Learning a methanogen phosphoribosyltransferase surface, one mutation at a time

Target, hypoxanthine/guanine phosphoribosyltransferase from Methanocorpusculum labreanum: MLEILKESLLTCPMVKREKDGVVYNYFINPLTDGIPEVTAELLRDVTAAMMVSLDLKNVDKIVVSEAMGIHIGTALTLATGIPFVVIRKREYRLPGEVVIGQETGYSKGTLYMNCVHKGDRVVIIDDVISTGGTIKGILPALKIAGAELVDILFVVNRGSPDIGIPYKTLVTIDVDENGVKIIDSAF
Starting binder, a 65-residue minibinder: DEKIKRLIQEALIEMLIELFSLKNRVEAEAKESGGDEDVEEIVEVLEKMIEELKEIIRKFGKRRQ

The predicted pose of the binder on its target:
């Protein structure tokens, strides 16, 4: 089922970046970067794997983060009829907005969650988990909003961080200067 | 046979998408009609069918020729 995704990971370009004296090896992939083209077949296969893996019973909202969560959230919404909301880098100061602080591998920023209400049953999906910094910021925000977290899924797992609760992943990878190695897969 | 496996997988995925669509439409009707118990039972049947189909897809998606 995930052969196209796996091949894209195994053949993707690699880049090195340095932030605060730390060197990171980044892979460039259609799902995580939009480079090269995100094909219909890739999205369909990933969407199907998400639908099969997620607990979607009585889910009110899909929660994603900009930018690279939007296309997978869009595809899942079209397939399931469950609406999605986007955690933004932009503050709107709307009633019920929740402020999220985060530390990421190379950037520090504030995120803002809107339209998640008390009693909402939500799933969180995103393209990649690495350090878990972003999700660790989102979890308290859901509690502040009074939402119930039903399930969590990341398409690509790089690092297998402990975030204090269980989460699902479709493909687990190891990345070094020589490329991507797939070490586990749900499909 | 890999071509046949791909065709069957695509058909199962399309069935799953259609079951979600049907469940969503039935749920919308139930909310408009004020929570008809017969409609709620239909939703529960559809949810069970979805879970069964997910398991079939999961098993089929892991198989190698």
């Amino acid at each position: 089922m995930l052969e196209i995704l796996k091949e894209s990971l195994l053949t993707c370009p690699m880049v090195k970046r340095e932030k605060d004296g730390v060197v990171y090896n980044y892979f460039i992939n259609p799902l995580t970067d939009g480079i090269p083209e995100v094909t219909a077949e890739l999205l369909r296969d990933v969407t199907a794997a998400m639908m099969v893996s997620l607990d979607l019973k009585n889910v009110d909202k899909i929660v994603v983060s900009e930018a690279m969560g939007i296309h997978i959230g869009t595809a899942l919404t079209l397939a399931t009829g469950i609406p999605f909301v986007v955690i933004r880098k932009r503050e709107y100061r709307l009633p019920g907005e929740v402020v999220i602080g985060q530390e990421t591998g190379y950037s520090k920023g504030t995120l803002y969650m809107n339209c998640v209400h008390k009693g909402d049953r939500v799933v969180i999906i995103d393209d990649v988990i690495s350090t878990g910094g972003t999700i660790k910021g989102i979890l308290p925000a859901l509690k502040i909003a009074g939402a119930e977290l039903v399930d969590i899924l990341f398409v690509v797992n790089r690092g297998s961080p402990d975030i204090g609760i269980p989460y699902k992943t479709l493909v687990t990878i190891d990345v070094d200067e020589n490329g991507v190695k797939i070490i586990d897969s749900a499909f | 046979d890999e071509k046949i496996k791909r065709l069957i997988q695509e058909a199962l995925i399309e069935m799953l998408i259609e079951l979600f669509s049907l469940k969503n439409r039935v749920e919308a009707e139930a909310k408009e009609s004020g929570g008809d118990e017969d409609v709620e039972e239909i939703v529960e049947v559809l949810e069970k069918m979805i879970e069964e189909l997910k398991e079939i897809i999961r098993k089929f998606g892991k198989r190698r020729q």

The target is a purine salvage enzyme, which joins hypoxanthine or guanine to a ribose phosphate. The binder lays two helices across a mostly greasy patch. The target contributes Ala48, Met51 and Val52 from one helix, Ala79 and Thr80 from the end of another, and the loop that begins around Leu54, with Met1 and Phe187 at the edge. In the starting model, binder residues Ile13, Leu16, Ile17 and Phe20 on helix 1 cover Ala48, Met51 and Ala79, while Lys54, Ile57 and Arg58 on helix 2 sit against Val52. Every structure here is a model and every verdict on binding is a prediction computed from a modeled interface; nothing has been measured.

The first round combines three mutations, Arg6Ala/Phe20Ala/Arg58Ser, the first two on helix 1 and the third on helix 2. Together they are predicted to impair binding, so the starting design remains the best design so far. Before the change, binder Arg6 pairs with target Asp45 but also sits near the like-charged Arg44, Phe20 covers Met51, Leu56 and Thr80, and Arg58 hydrogen-bonds to the backbone of Val52. The new side chains are not placed reliably in the model. All three are smaller, so lost contact is a likely cause, but the round cannot say which loss matters most.

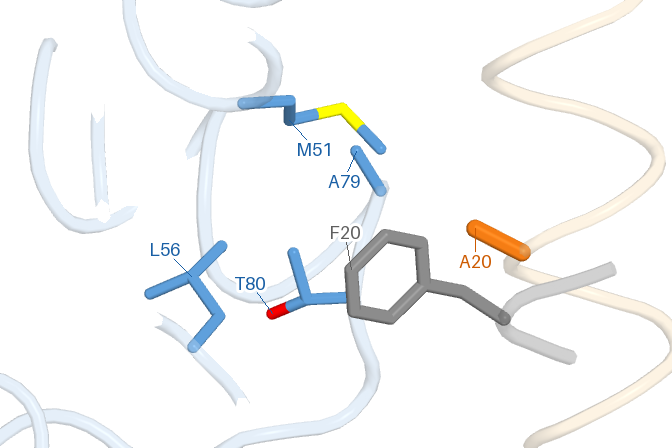
Close-up of Phe20Ala, old side chain gray and new one orange, with target residues Met51, Leu56, Ala79 and Thr80 in blue. Here and below, any dashes link polar atoms that lie close in one sampled model; a bond that most other predictions lack is treated as absent in the text.

Next comes Arg64Gln, near the end of helix 2. It is predicted to leave binding essentially unchanged, and the best design so far stays as it was. Arg64 has no steady partner on the target; Gln64 hydrogen-bonds to the backbone of Met1, and neighboring Gln65 picks up contact with Phe187. These additions at the rim apparently bring little net benefit.

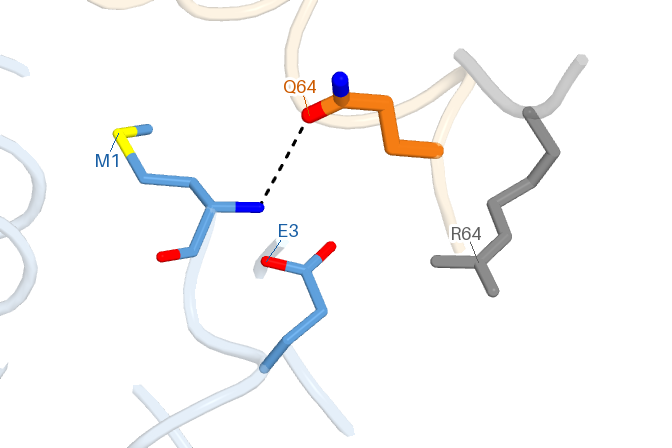
Close-up of Arg64Gln with target residues Met1 and Glu3.

The third round tests Leu16Glu, in the middle of helix 1. This mutation is predicted to destabilize the complex severely, and it is not kept. Leu16 rests on target Met51, among other apolar side chains. The model gives no trustworthy position for Glu16, but the probable reason is simple: a negative charge is costly to bury against a greasy surface.

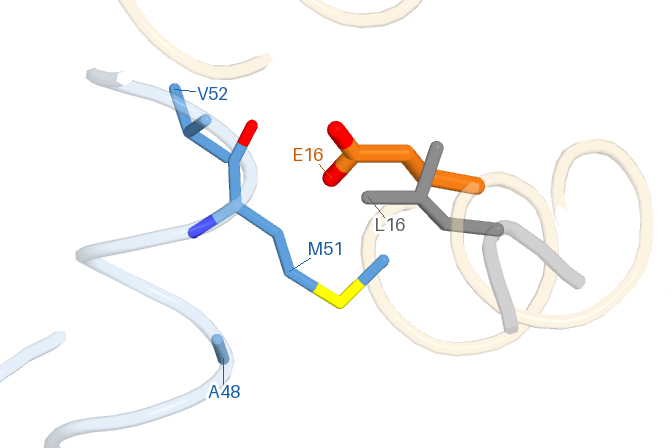
Close-up of Leu16Glu with target residues Ala48, Met51 and Val52.

Arg6Lys, toward the start of helix 1, follows. Predicted binding is about the same, so the best design so far does not change. Arg6 pairs with Asp45 while crowding the positive Arg44; Lys6 settles against neither. The attraction and the repulsion may largely cancel, which would make the salt bridge worth little.

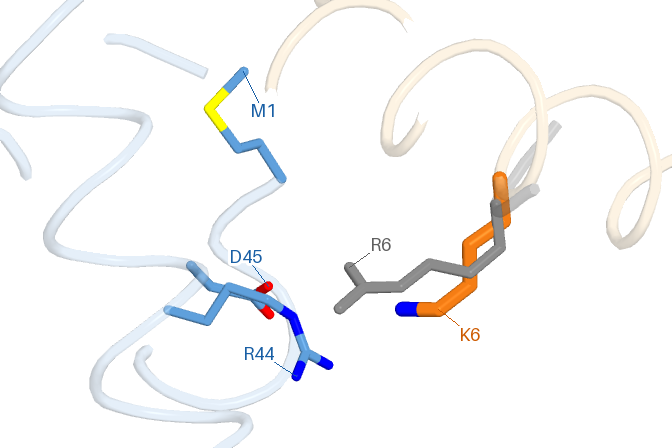
Close-up of Arg6Lys with target residues Met1, Arg44 and Asp45.

Gly61Val moves the test to the later part of helix 2. It is predicted to improve binding and becomes the new best design so far. Gly61 makes only slight contact with target Met1 and Phe187, whereas Val61 packs against both. The likely gain is apolar surface where glycine has no side chain to offer.

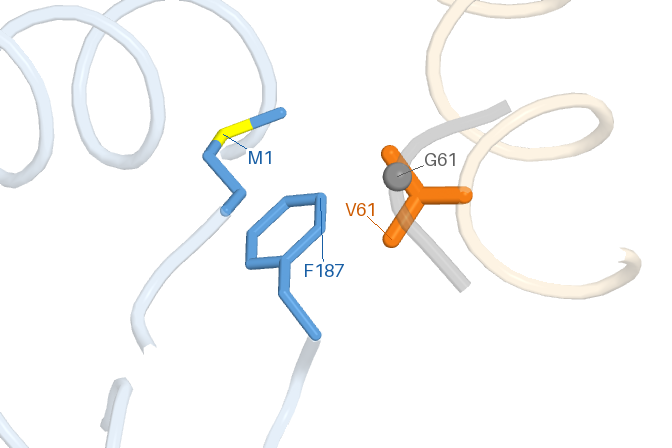
Close-up of Gly61Val with target residues Met1 and Phe187.

With Val61 in place, the next round tries Glu27Tyr, in the second half of helix 1. It is predicted to make no real difference, and Glu27 stays. Neither the glutamate nor the tyrosine holds a steady contact with the target in these models, which fits the flat result.

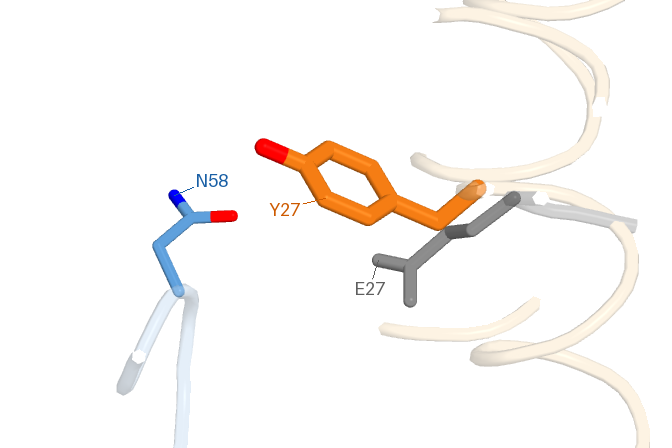
Close-up of Glu27Tyr with target residue Asn58.

Lys23Gln, also on helix 1, is predicted to impair binding, so Lys23 is retained. The lysine only grazes target Leu56, and Gln23 loses even that. The salt bridge between binder Arg6 and target Asp45 disappears as well, though the Arg6Lys result suggests that this alone costs little. The shorter, uncharged glutamine may simply reach the target less well, but the contacts explain the drop only in part.

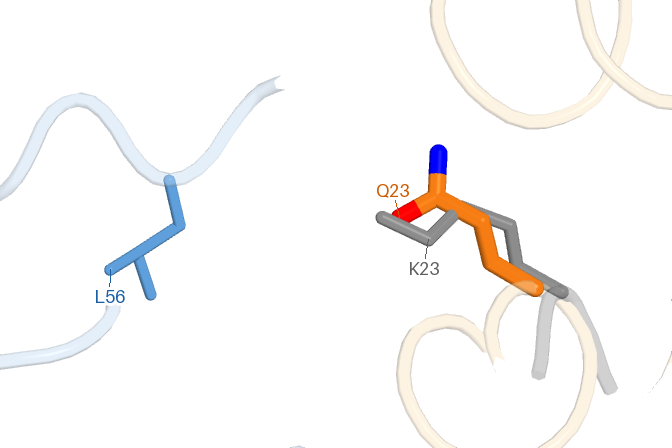
Close-up of Lys23Gln with target residue Leu56.

Ile13Leu then swaps one apolar side chain for another of the same size on helix 1. Predicted binding holds level, and the isoleucine stays. Ile13 packs against Ala48; Leu13 does the same and also touches Arg44. With size and greasiness preserved, a small effect is unsurprising.

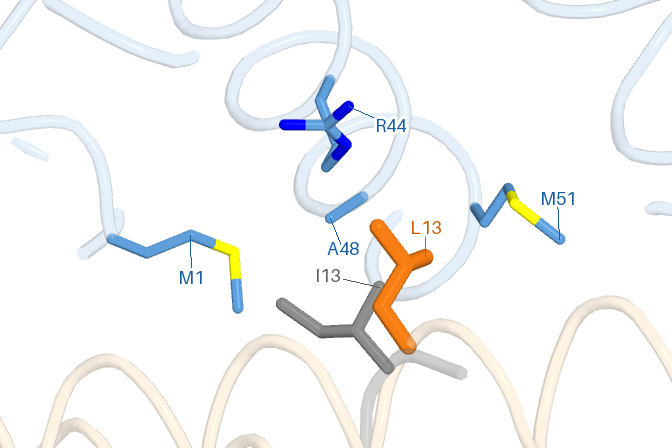
Close-up of Ile13Leu with target residues Met1, Arg44, Ala48 and Met51.

The following round makes three mutations at once along helix 1: Phe20Thr/Ser21Gln/Glu27Tyr. The set is predicted to improve binding greatly, and all three are carried forward with Val61. Thr20 keeps contact with Met51 and Thr80 but gives up Leu56. Gln21, replacing a serine with no steady contact, hydrogen-bonds to the backbone of Leu78 and Ala79 and packs on Ala79 and Thr80. Tyr27 now hydrogen-bonds to the backbone of Asn58 and to Asp60. Nearby, Lys23 gains a hydrogen bond to the backbone of Leu56, Asn24 touches Ile82, and Lys31 forms a salt bridge with Asp60. The Arg6 salt bridge and the packing of Gln9 on Met1 are lost. The new polar contacts plausibly outweigh those losses. Since Glu27Tyr alone changes nothing, the gain needs at least one of the other two mutations, but their shares cannot be separated.

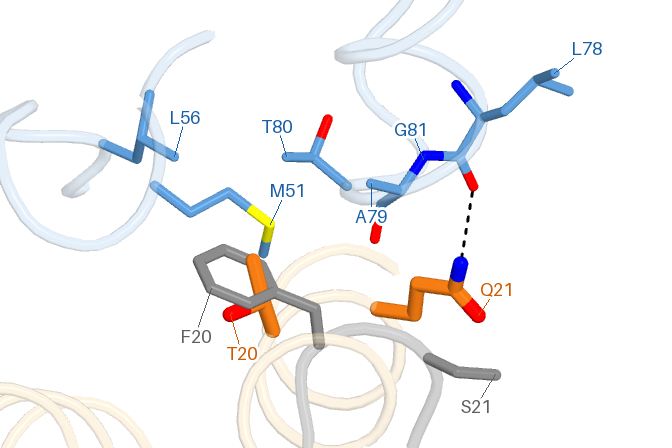
Close-up of Phe20Thr and Ser21Gln with target residues Met51, Leu56, Leu78, Ala79, Thr80 and Gly81.

Against this new background, Ile17Met is tested in the center of helix 1. It is predicted to bind about equally well, and Ile17 remains. Both side chains pack on Met51 and Ala79, so one apolar residue appears to do the other's job.

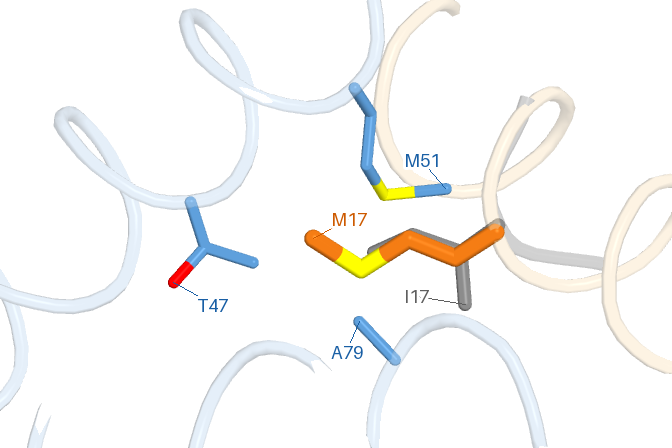
Close-up of Ile17Met with target residues Thr47, Met51 and Ala79.

Ala28Val sits beside Tyr27 in the sequence of helix 1. It is predicted to stabilize the complex and is carried forward as part of the best design so far. Neither Ala28 nor Val28 holds a steady contact with the target. The only recorded shift is at Asn24, whose hydrogen bond moves from the backbone of Thr80 to that of Gly81. That exchange does not clearly account for the gain; an effect within the binder is possible but unproven.

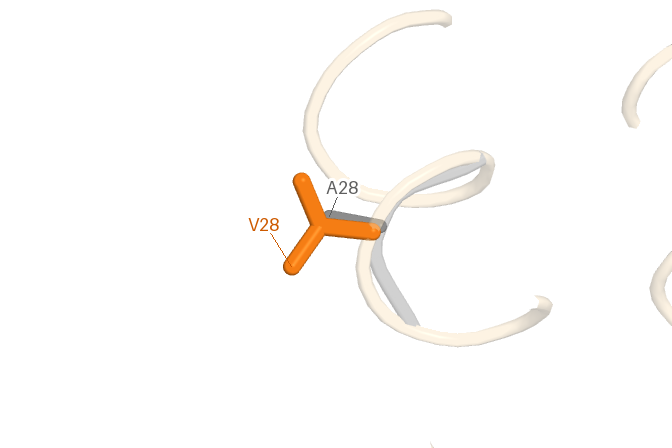
Close-up of Ala28Val, with no target residue close enough to be drawn.

Arg6Lys returns in the improved background. Once more it is predicted to leave binding much as it was, and Arg6 stays. Here neither side chain has a steady partner on the target, so there is little for the swap to disturb.

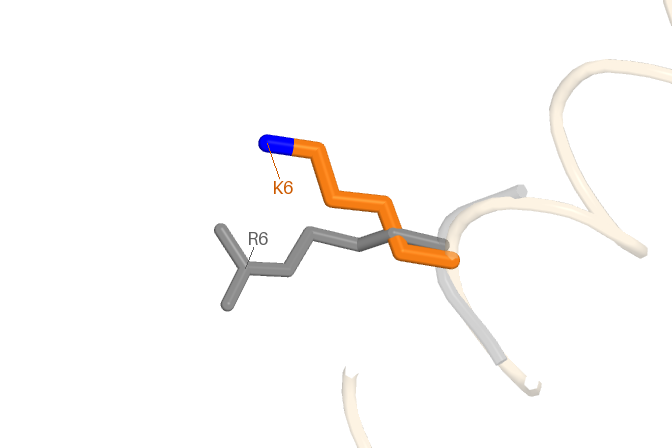
Close-up of Arg6Lys in the later background, with no target residue close enough to be drawn.

Glu44Asp, on helix 2, shortens an acidic side chain while keeping its charge. Predicted binding does not move appreciably, and Glu44 is kept. Neither residue touches the target steadily. The Arg6 salt bridge to Asp45 reappears without any visible benefit, in line with the earlier sign that it contributes little.

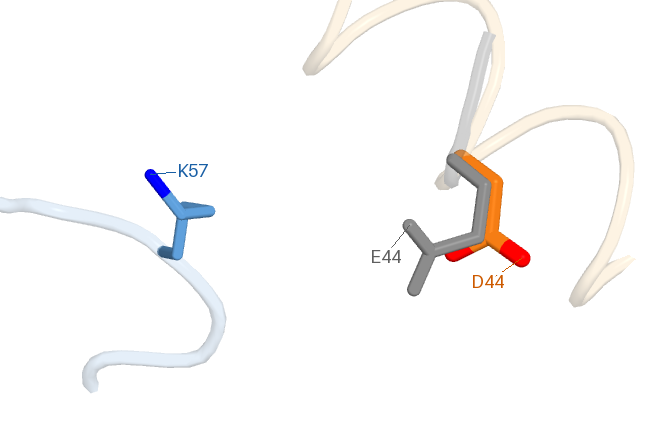
Close-up of Glu44Asp with target residue Lys57.

Ile57Met, in the helix 2 stretch facing Val52, is predicted to impair binding, so the isoleucine stays. Both side chains pack on Val52, and the listed contacts do not explain the loss. Methionine's greater flexibility may make it a poorer fit here.

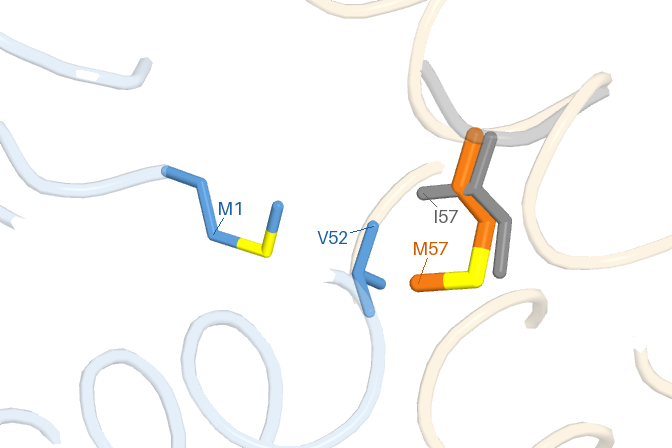
Close-up of Ile57Met with target residues Met1 and Val52.

Gln9Glu, on helix 1, adds a negative charge at the edge of the patch. It is predicted to have no meaningful effect, and Gln9 remains. Both versions only brush against Met1, so the position seems to have little influence on the interface.

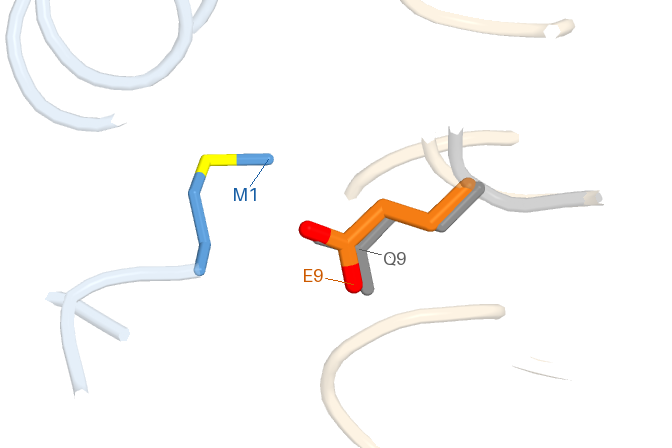
Close-up of Gln9Glu with target residue Met1.

The overall best is therefore the design carrying Phe20Thr, Ser21Gln, Glu27Tyr, Ala28Val and Gly61Val, predicted to bind far better than the starting one.

Final binder: DEKIKRLIQEALIEMLIELTQLKNRVYVEAKESGGDEDVEEIVEVLEKMIEELKEIIRKFVKRRQ

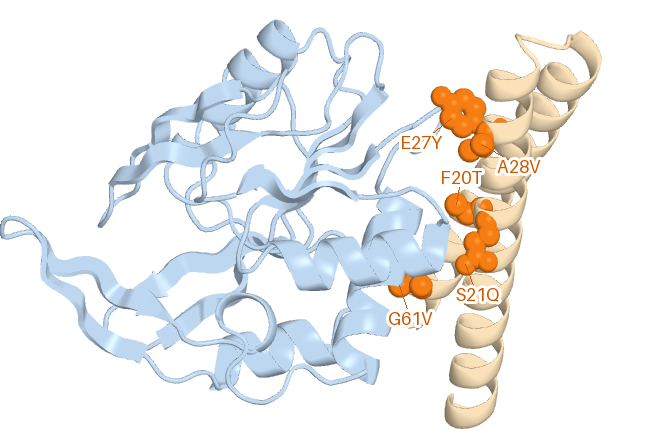
The whole final complex, target pale blue and binder pale orange, with the side chains that differ from the start as orange spheres.

What the predictions favor is an apolar core with polar contacts around it. Along helix 1, positions 13, 16 and 17 face Ala48, Met51 and Ala79. Leucine serves as well as isoleucine at 13, and methionine as well as isoleucine at 17, but a charge at 16 is to be avoided. On helix 2, position 57 calls for isoleucine rather than methionine against Val52, and position 61 rewards valine over glycine beside Met1 and Phe187.

Further along helix 1, the target offers exposed backbone around Leu78 to Gly81 and at Leu56 and Asn58, plus the acidic Asp60. Threonine at 20, glutamine at 21 and tyrosine at 27 suit this region as a set, though tyrosine alone adds nothing and the credit cannot be divided. Lysine is preferred to glutamine at 23, and valine to alanine at 28 for reasons the contacts leave open. Positions 6, 9, 44 and 64 barely respond to the conservative swaps tried there, so effort is better spent elsewhere. Trimming several contact residues at once, as at 6, 20 and 58, is also best avoided, even though the blame cannot be assigned to any one of them.